# Reading a minibinder's interface with a VapC toxin

The starting design is a 73-residue minibinder that lays two helices against its target, a VapC family toxin from a type II toxin-antitoxin system of Oligoflexus sp.

Target sequence: MAYLVDSCILSGLFKRGESGRTCQQWLKEHPDIFTSVVVLYEIESGLRRAGMMNALAALDKFIKIAPLRVLDVTREIASIAAAKRSETLQKGITLHAQDLLIGATAAHHSLKIVTDNVKDFNYWGEVVNPYSHV

Starting binder sequence: SLPARKAHARREIKRLGKERPDVRRKLKAVQKKMAAAGKIDPNDDAYEVALEGMVEYSTAMMPRHQAIVDLPN

The binder's first helix meets target Lys61, Lys64 and Ile65. Its second supplies most of the interface, running from target Met52 and Asn54, past Phe14 and Arg16, to Lys28 and Pro31.

All structures and binding changes here are a computational model's predictions, not measurements. Each variant carries mutations in the binder and is compared with the parent, the best design so far.

## 1. Positions 43 and 44

This variant has aspartate in place of Asn43 and asparagine in place of Asp44. Asn43 hydrogen-bonds to the backbone of target Met53, Asn54 and Ala55, while Asp44 bonds to Asn54. How would you describe the predicted impact on binding?

Result: Positive, most likely. This variant becomes the parent, with the same contacts as before. Those target residues begin a helix, where exposed backbone NH groups may welcome aspartate's negative charge, though neither mutation is tested alone.

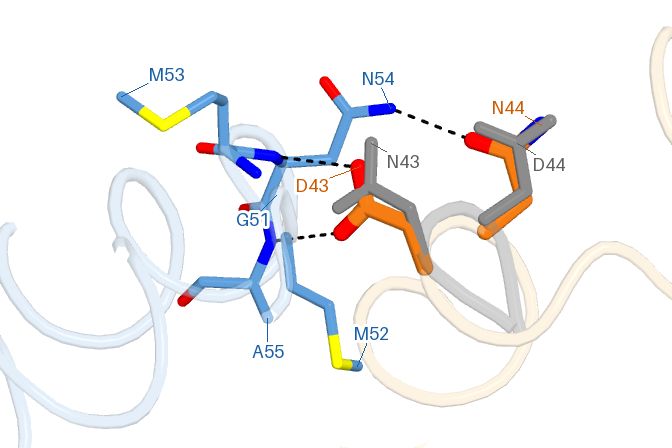
Aspartate in place of Asn43 and asparagine in place of Asp44 beside target Gly51 to Ala55, with old side chains gray, new ones orange and target residues blue. In every panel, a dashed line is a polar contact in that particular model; the discussion ignores those that don't recur across predictions.

## 2. Positions 15 and 44

Leucine goes in place of both Arg15, which hydrogen-bonds to the backbone of target Lys64 and Ile65, and Asn44, which bonds to target Asn54. Is the computed affinity pushed up or down?

Result: Neither direction, it seems, so the parent stays. Leu15 makes only faint contact and Leu44 rests against target Asn54. A new salt bridge from binder Glu19 to target Lys64 may offset the lost hydrogen bonds.

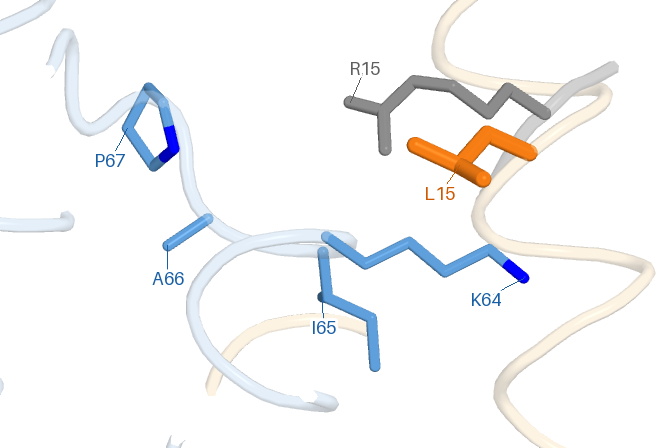
Leucine in place of Arg15, near target Lys64 to Pro67.

## 3. Positions 42 and 46

Glycine comes in place of Pro42, which grazes target Met52, and lysine in place of Ala46, which sits against target Phe14. Is modelled binding tightened or loosened?

Result: Seemingly neither, and the parent is kept. Gly42 remains peripheral, while Lys46 touches target Phe14, Met52 and Ala55. There appears to be room for a longer side chain here, with little reward.

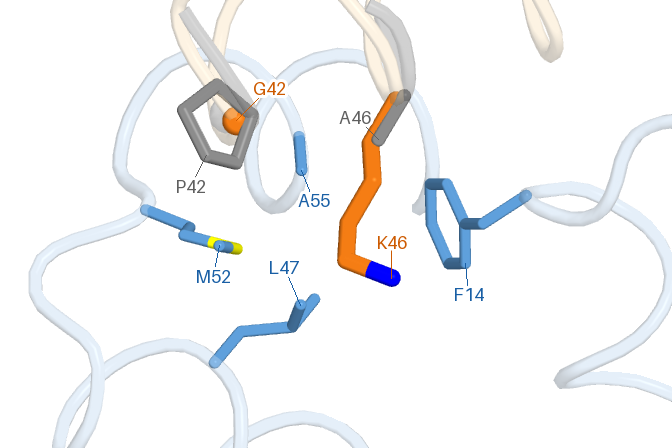
Lysine in place of Ala46 and glycine in place of Pro42, with target Phe14, Leu47, Met52 and Ala55.

## 4. Positions 12 and 47

This variant has leucine in place of Glu12, which brushes target Pro67, and glycine in place of Tyr47, which lies against target Asn54 and Ala58. Is the binder predicted to attach better than before?

Result: No, it attaches less well in the model, and the parent stands. Leu12 stays marginal, Gly47 hardly reaches the target, and binder Arg15 loses its bond to target Ile65. Removing the ring plausibly costs packing, and glycine may also weaken the helix.

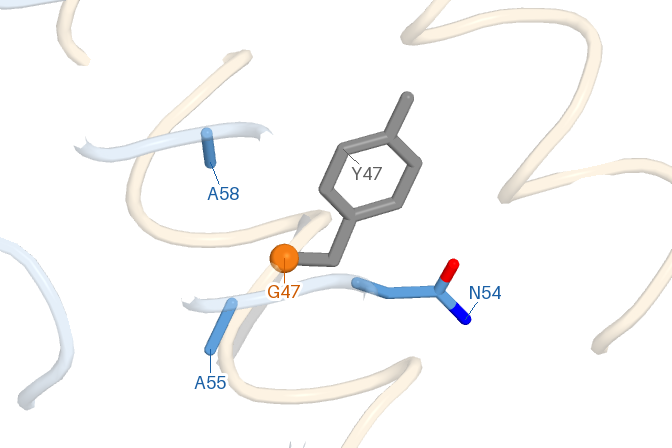
Glycine in place of Tyr47, facing target Asn54, Ala55 and Ala58.

## 5. Positions 52 and 56

Tyrosine goes in place of Glu52, which skims target Arg16, and asparagine in place of Glu56, which forms a salt bridge with target Lys28. What impact on binding would you expect?

Result: Negligible, most likely, so the parent remains. Tyr52 finds no lasting partner and Asn56 only grazes target Gln24 and Lys28. The salt bridge seems dispensable, as those exposed to water often are.

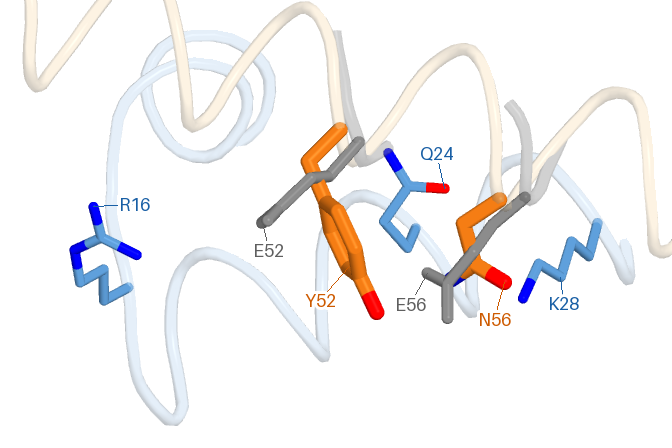
Asparagine in place of Glu56 and tyrosine in place of Glu52, near target Arg16, Gln24 and Lys28.

## 6. Positions 49 and 53

Tyrosine comes in place of Val49, which contacts target Phe14, Lys15 and Arg16, and phenylalanine in place of Gly53, which just reaches target Gln24. Does predicted affinity go up or down?

Result: Up, and this variant becomes the parent. Tyr49 extends to target Leu13 and Gln24 and hydrogen-bonds to the backbone of target Lys15. Phe53 nestles among target Leu13, Gln24, Leu27, Lys28 and Phe62. Together the rings probably bury nonpolar surface that the smaller residues left uncovered.

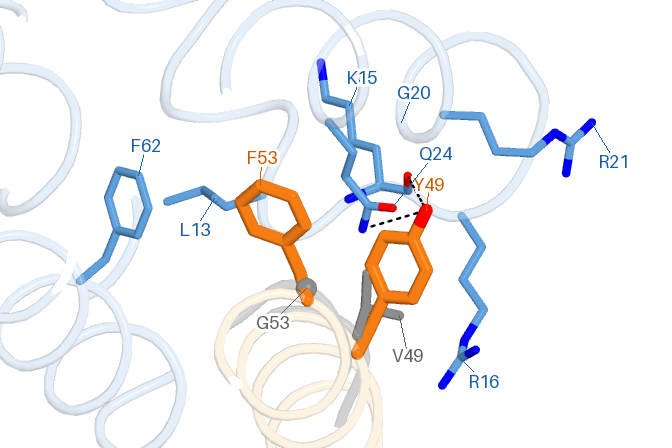
Tyrosine in place of Val49 and phenylalanine in place of Gly53, with target Leu13, Lys15, Arg16, Gln24 and Phe62.

## 7. Positions 12 and 54

This variant has arginine in place of Glu12, at the fringe near target Pro67, and tyrosine in place of Met54, which fits against target Ala58, Lys61 and Phe62. Is computed binding tightened or loosened?

Result: Greatly loosened, by the look of it, and the parent is retained. The model finds no reliable placement for the binder. A rigid ring may not fit where flexible methionine does, but arginine could also be responsible.

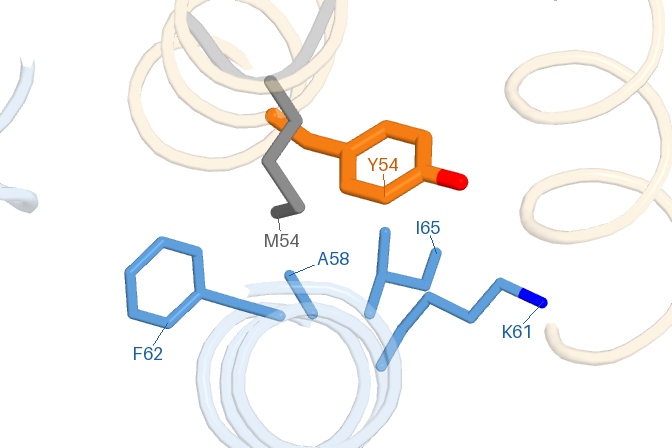
Tyrosine in place of Met54, with target Ala58, Lys61, Phe62 and Ile65.

## 8. Positions 22 and 43

Asparagine goes in place of Asp22, which pairs with target Lys61, and histidine in place of Asp43, which bonds to the backbone of target Met53 to Ala55. Does the modelled binder attach better?

Result: No, it is predicted to attach far less well, so the parent stays. Asn22 loses the salt bridge. His43 gives up the original hydrogen bonds and bonds to the backbone of target Ala50 instead. A bulky, largely neutral ring is probably a poor cap for the target helix.

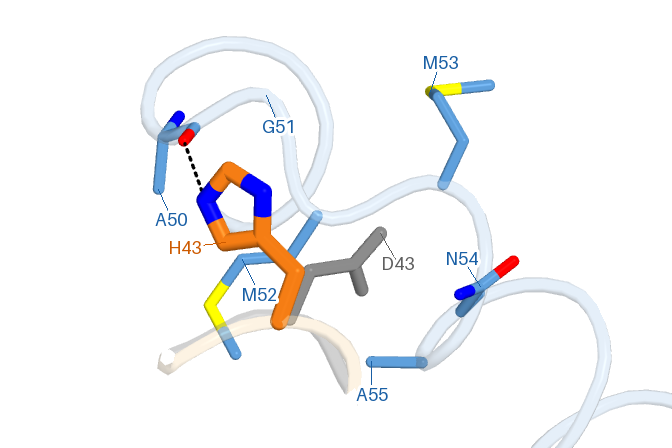
Histidine in place of Asp43, beside target Ala50 to Ala55.

## 9. Positions 22 and 49

Tyrosine comes in place of Asp22, the partner of target Lys61, and methionine in place of Tyr49, which spans target Leu13 to Arg16 and Gln24. How would you describe the computed impact on binding?

Result: Negligible, most likely, and the parent is unchanged. Tyr22 leans on target Lys61, while Met49 covers only target Phe14 to Arg16. Binder Ala50 gains a backbone hydrogen bond to target Leu13. Neither the salt bridge nor the ring at 49 looks essential.

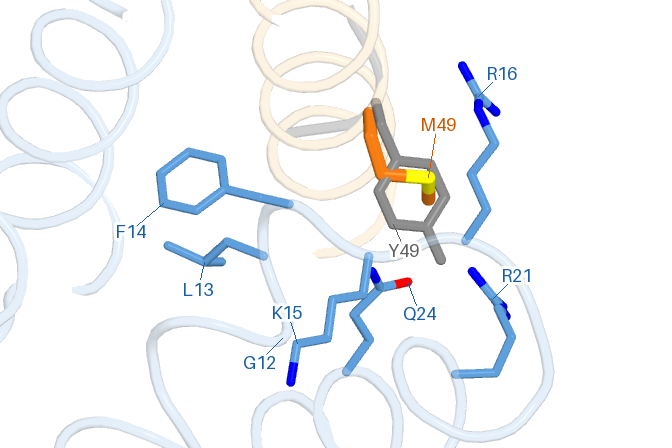
Methionine in place of Tyr49, with target Gly12 to Arg16, Arg21 and Gln24.

## 10. Positions 22 and 43

This variant has glycine in place of Asp22, which bridges to target Lys61, and glutamate in place of Asp43, which caps the target helix at Met53 to Ala55. Is predicted affinity pushed up or down?

Result: Down, so the parent holds. Gly22 has no stable contact. Glu43 still bonds to target Met53 and Asn54 but misses Ala55, and binder Asn44 loses its bond to target Asn54. With the charge preserved, extra length may be what spoils the fit, although glycine could contribute.

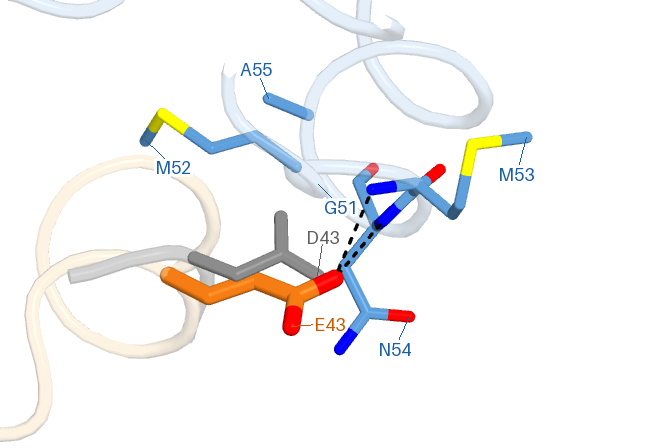
Glutamate in place of Asp43, beside target Gly51 to Ala55.

## 11. Positions 43 and 47

Alanine goes in place of the helix-capping Asp43, and leucine in place of Tyr47, which rests on target Asn54 and Ala58. Is modelled binding tightened or loosened?

Result: Loosened a great deal, by the look of it, and the parent is kept. Leu47 preserves tyrosine's contacts, but Ala43 touches only target Met52. Its methyl group cannot accept hydrogen bonds, making the lost cap the likelier cause.

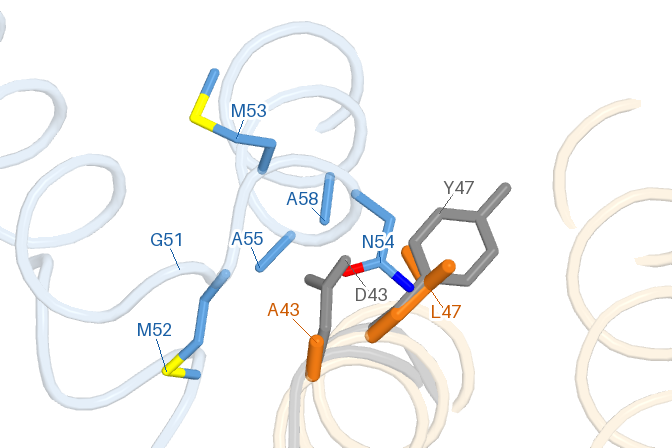
Alanine in place of Asp43 and leucine in place of Tyr47, with target Gly51 to Ala55 and Ala58.

## 12. Positions 43 and 61

Valine comes in place of Asp43, bonded to target Met53 through Ala55, and proline in place of Met61, which lies against target Lys28 and Pro31. Would you expect the binder to attach better?

Result: No, far less well by prediction, and the parent stands. No dependable bound arrangement emerges. Valine cannot cap the target helix and proline may disrupt the binder's own, so either could explain it.

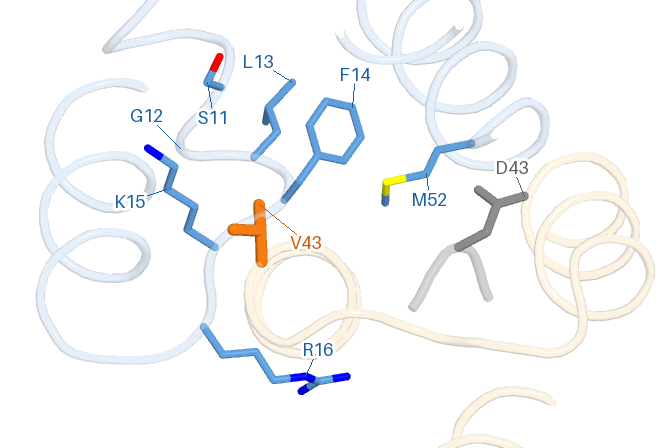
Valine in place of Asp43, with the variant laid onto the parent's pose and target Ser11 to Arg16 and Met52 drawn.

## 13. Positions 52 and 61

This variant has lysine in place of Glu52, which brushes target Arg16, and alanine in place of Met61, which contacts target Lys28 and Pro31. What is the predicted impact on binding?

Result: Negligible, most likely, so the parent remains. Neither new residue holds a contact, while binder Tyr57 picks up target Leu27 and Phe62. Methionine's packing at this edge appears replaceable.

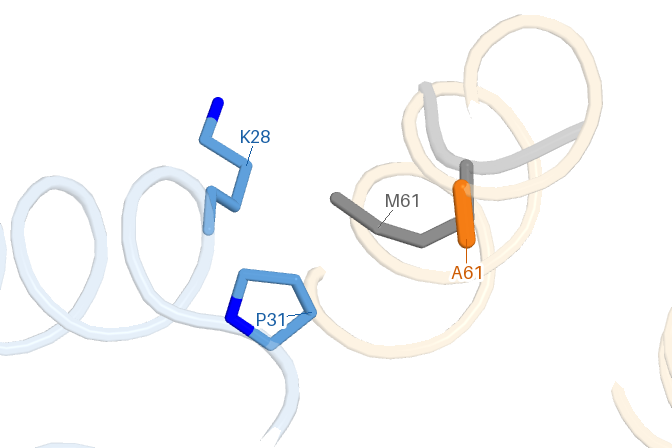
Alanine in place of Met61, near target Lys28 and Pro31.

## 14. Positions 22 and 54

Leucine goes in place of Asp22, paired with target Lys61, and serine in place of Met54, seated against target Ala58, Lys61 and Phe62. Does computed affinity move up or down?

Result: Neither direction, it seems, and the parent stays. Leu22 points clear of the target and Ser54 scarcely meets it. Binder Leu16 and Val23 now touch target Ile65, perhaps compensating. Position 54 may tolerate shrinking more readily than added bulk.

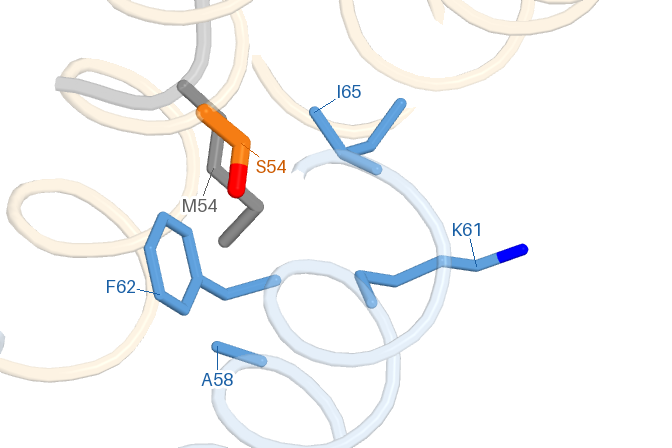
Serine in place of Met54, facing target Ala58, Lys61, Phe62 and Ile65.

## 15. Positions 49 and 53

Threonine comes in place of Tyr49, which covers target Leu13 to Arg16, and glycine in place of Phe53, which sits among target Leu13, Leu27 and Phe62. Is predicted binding tightened or loosened?

Result: Loosened, by the look of it, so the parent is retained. Thr49 hydrogen-bonds to target Arg16, and the Gly53 backbone to target Gln24. These polar contacts apparently cannot replace the rings' nonpolar packing.

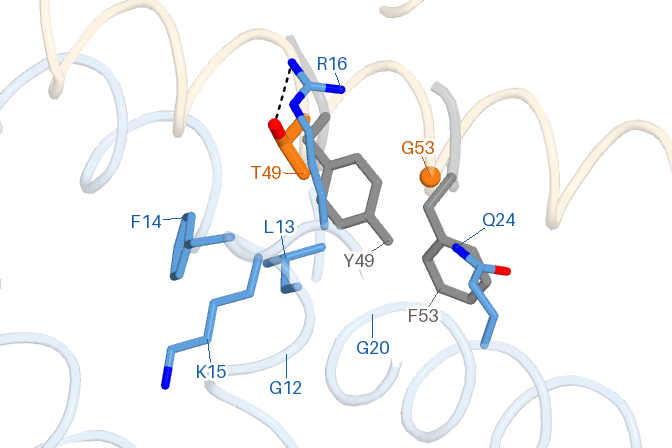
Threonine in place of Tyr49 and glycine in place of Phe53, with target Gly12 to Arg16, Gly20 and Gln24.

## 16. Positions 45 and 49

This variant has tryptophan in place of Asp45, which forms a salt bridge with target Arg16, and valine in place of Tyr49, which spans target Leu13 to Arg16 and Gln24. Does the modelled binder attach better?

Result: No, about as before in the model, and the parent holds. Trp45 lies against target Arg16 and bonds to it through the backbone, while Val49 touches only target Phe14 and Arg16. Unless tryptophan masks a loss, Phe53 probably supplies most of the benefit in variant 6.

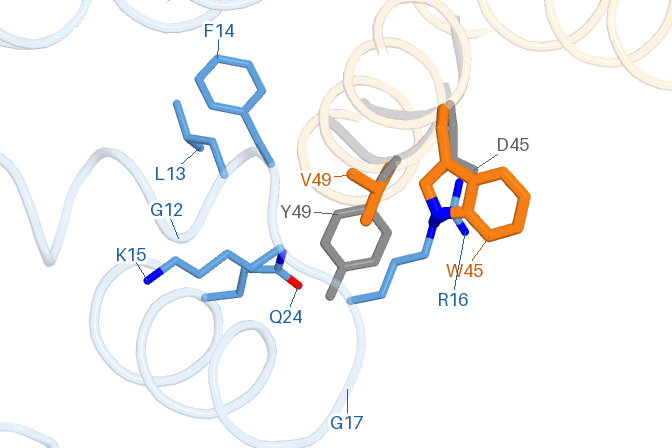
Valine in place of Tyr49 and tryptophan in place of Asp45, with target Gly12 to Gly17 and Gln24.

## 17. Positions 45 and 53

Phenylalanine goes in place of Asp45, the partner of target Arg16, and isoleucine in place of Phe53, which contacts target Leu13, Gln24, Leu27, Lys28 and Phe62. How would you describe the predicted impact on binding?

Result: Strongly negative, most likely, and the parent is kept. Phe45 rests on target Arg16, but Ile53 reaches only target Leu13 and Gln24. Binder Glu56 and Met61 also lose target Lys28. Since a ring at 45 is tolerated in variant 16, isoleucine is the likelier cause. Lost reach alone does not explain why this fares worse than the variant with Gly53.

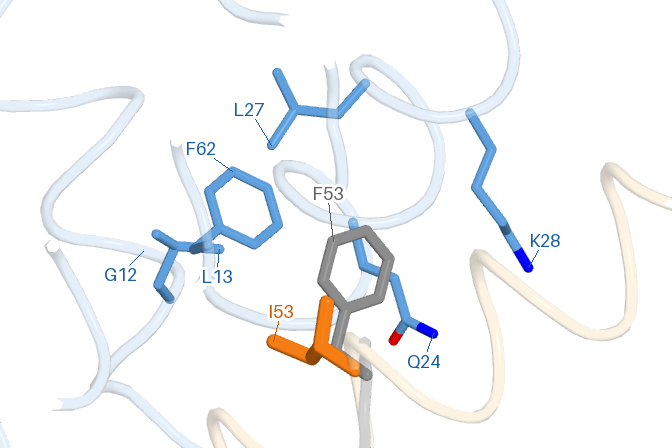
Isoleucine in place of Phe53, with target Gly12, Leu13, Gln24, Leu27, Lys28 and Phe62.

## What this target wants from a binder

The best design is variant 6, which carries Asp43, Asn44, Tyr49 and Phe53. It is predicted to bind far better than the start, with a confidently modelled interface.

Final binder sequence: SLPARKAHARREIKRLGKERPDVRRKLKAVQKKMAAAGKIDPDNDAYEYALEFMVEYSTAMMPRHQAIVDLPN

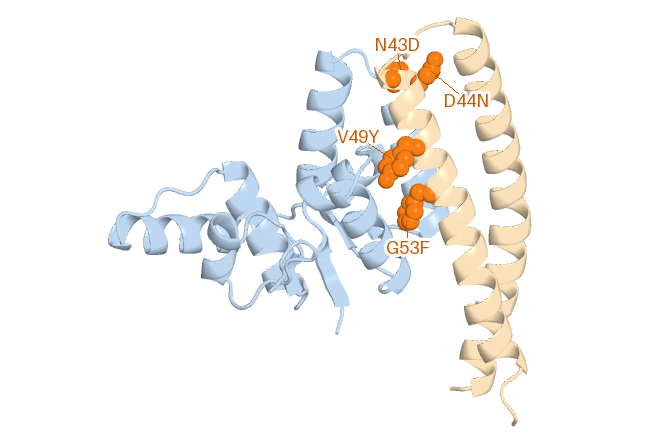
The whole final complex, with the target pale blue, the binder pale orange and side chains that differ from the start as orange spheres.

The predictions favor two anchors on the binder's second helix, though paired mutations make each assignment an inference. Position 43 needs a short hydrogen-bond acceptor, preferably aspartate, to cap the target helix at Met53 to Ala55. Position 53 needs an aromatic ring, here phenylalanine, reaching target Leu13, Leu27 and Phe62.

Around these, the predictions favor a substantial side chain at binder position 47 against target Asn54 and Ala58, and accept tyrosine, methionine or valine at 49 over target Phe14 and Arg16. The salt bridges from binder positions 22, 45 and 56 appear replaceable.

They argue against longer or nonpolar residues at binder position 43 and against glycine or isoleucine at 53. More tentatively, they suggest avoiding glycine at 47, tyrosine at 54 and proline at 61.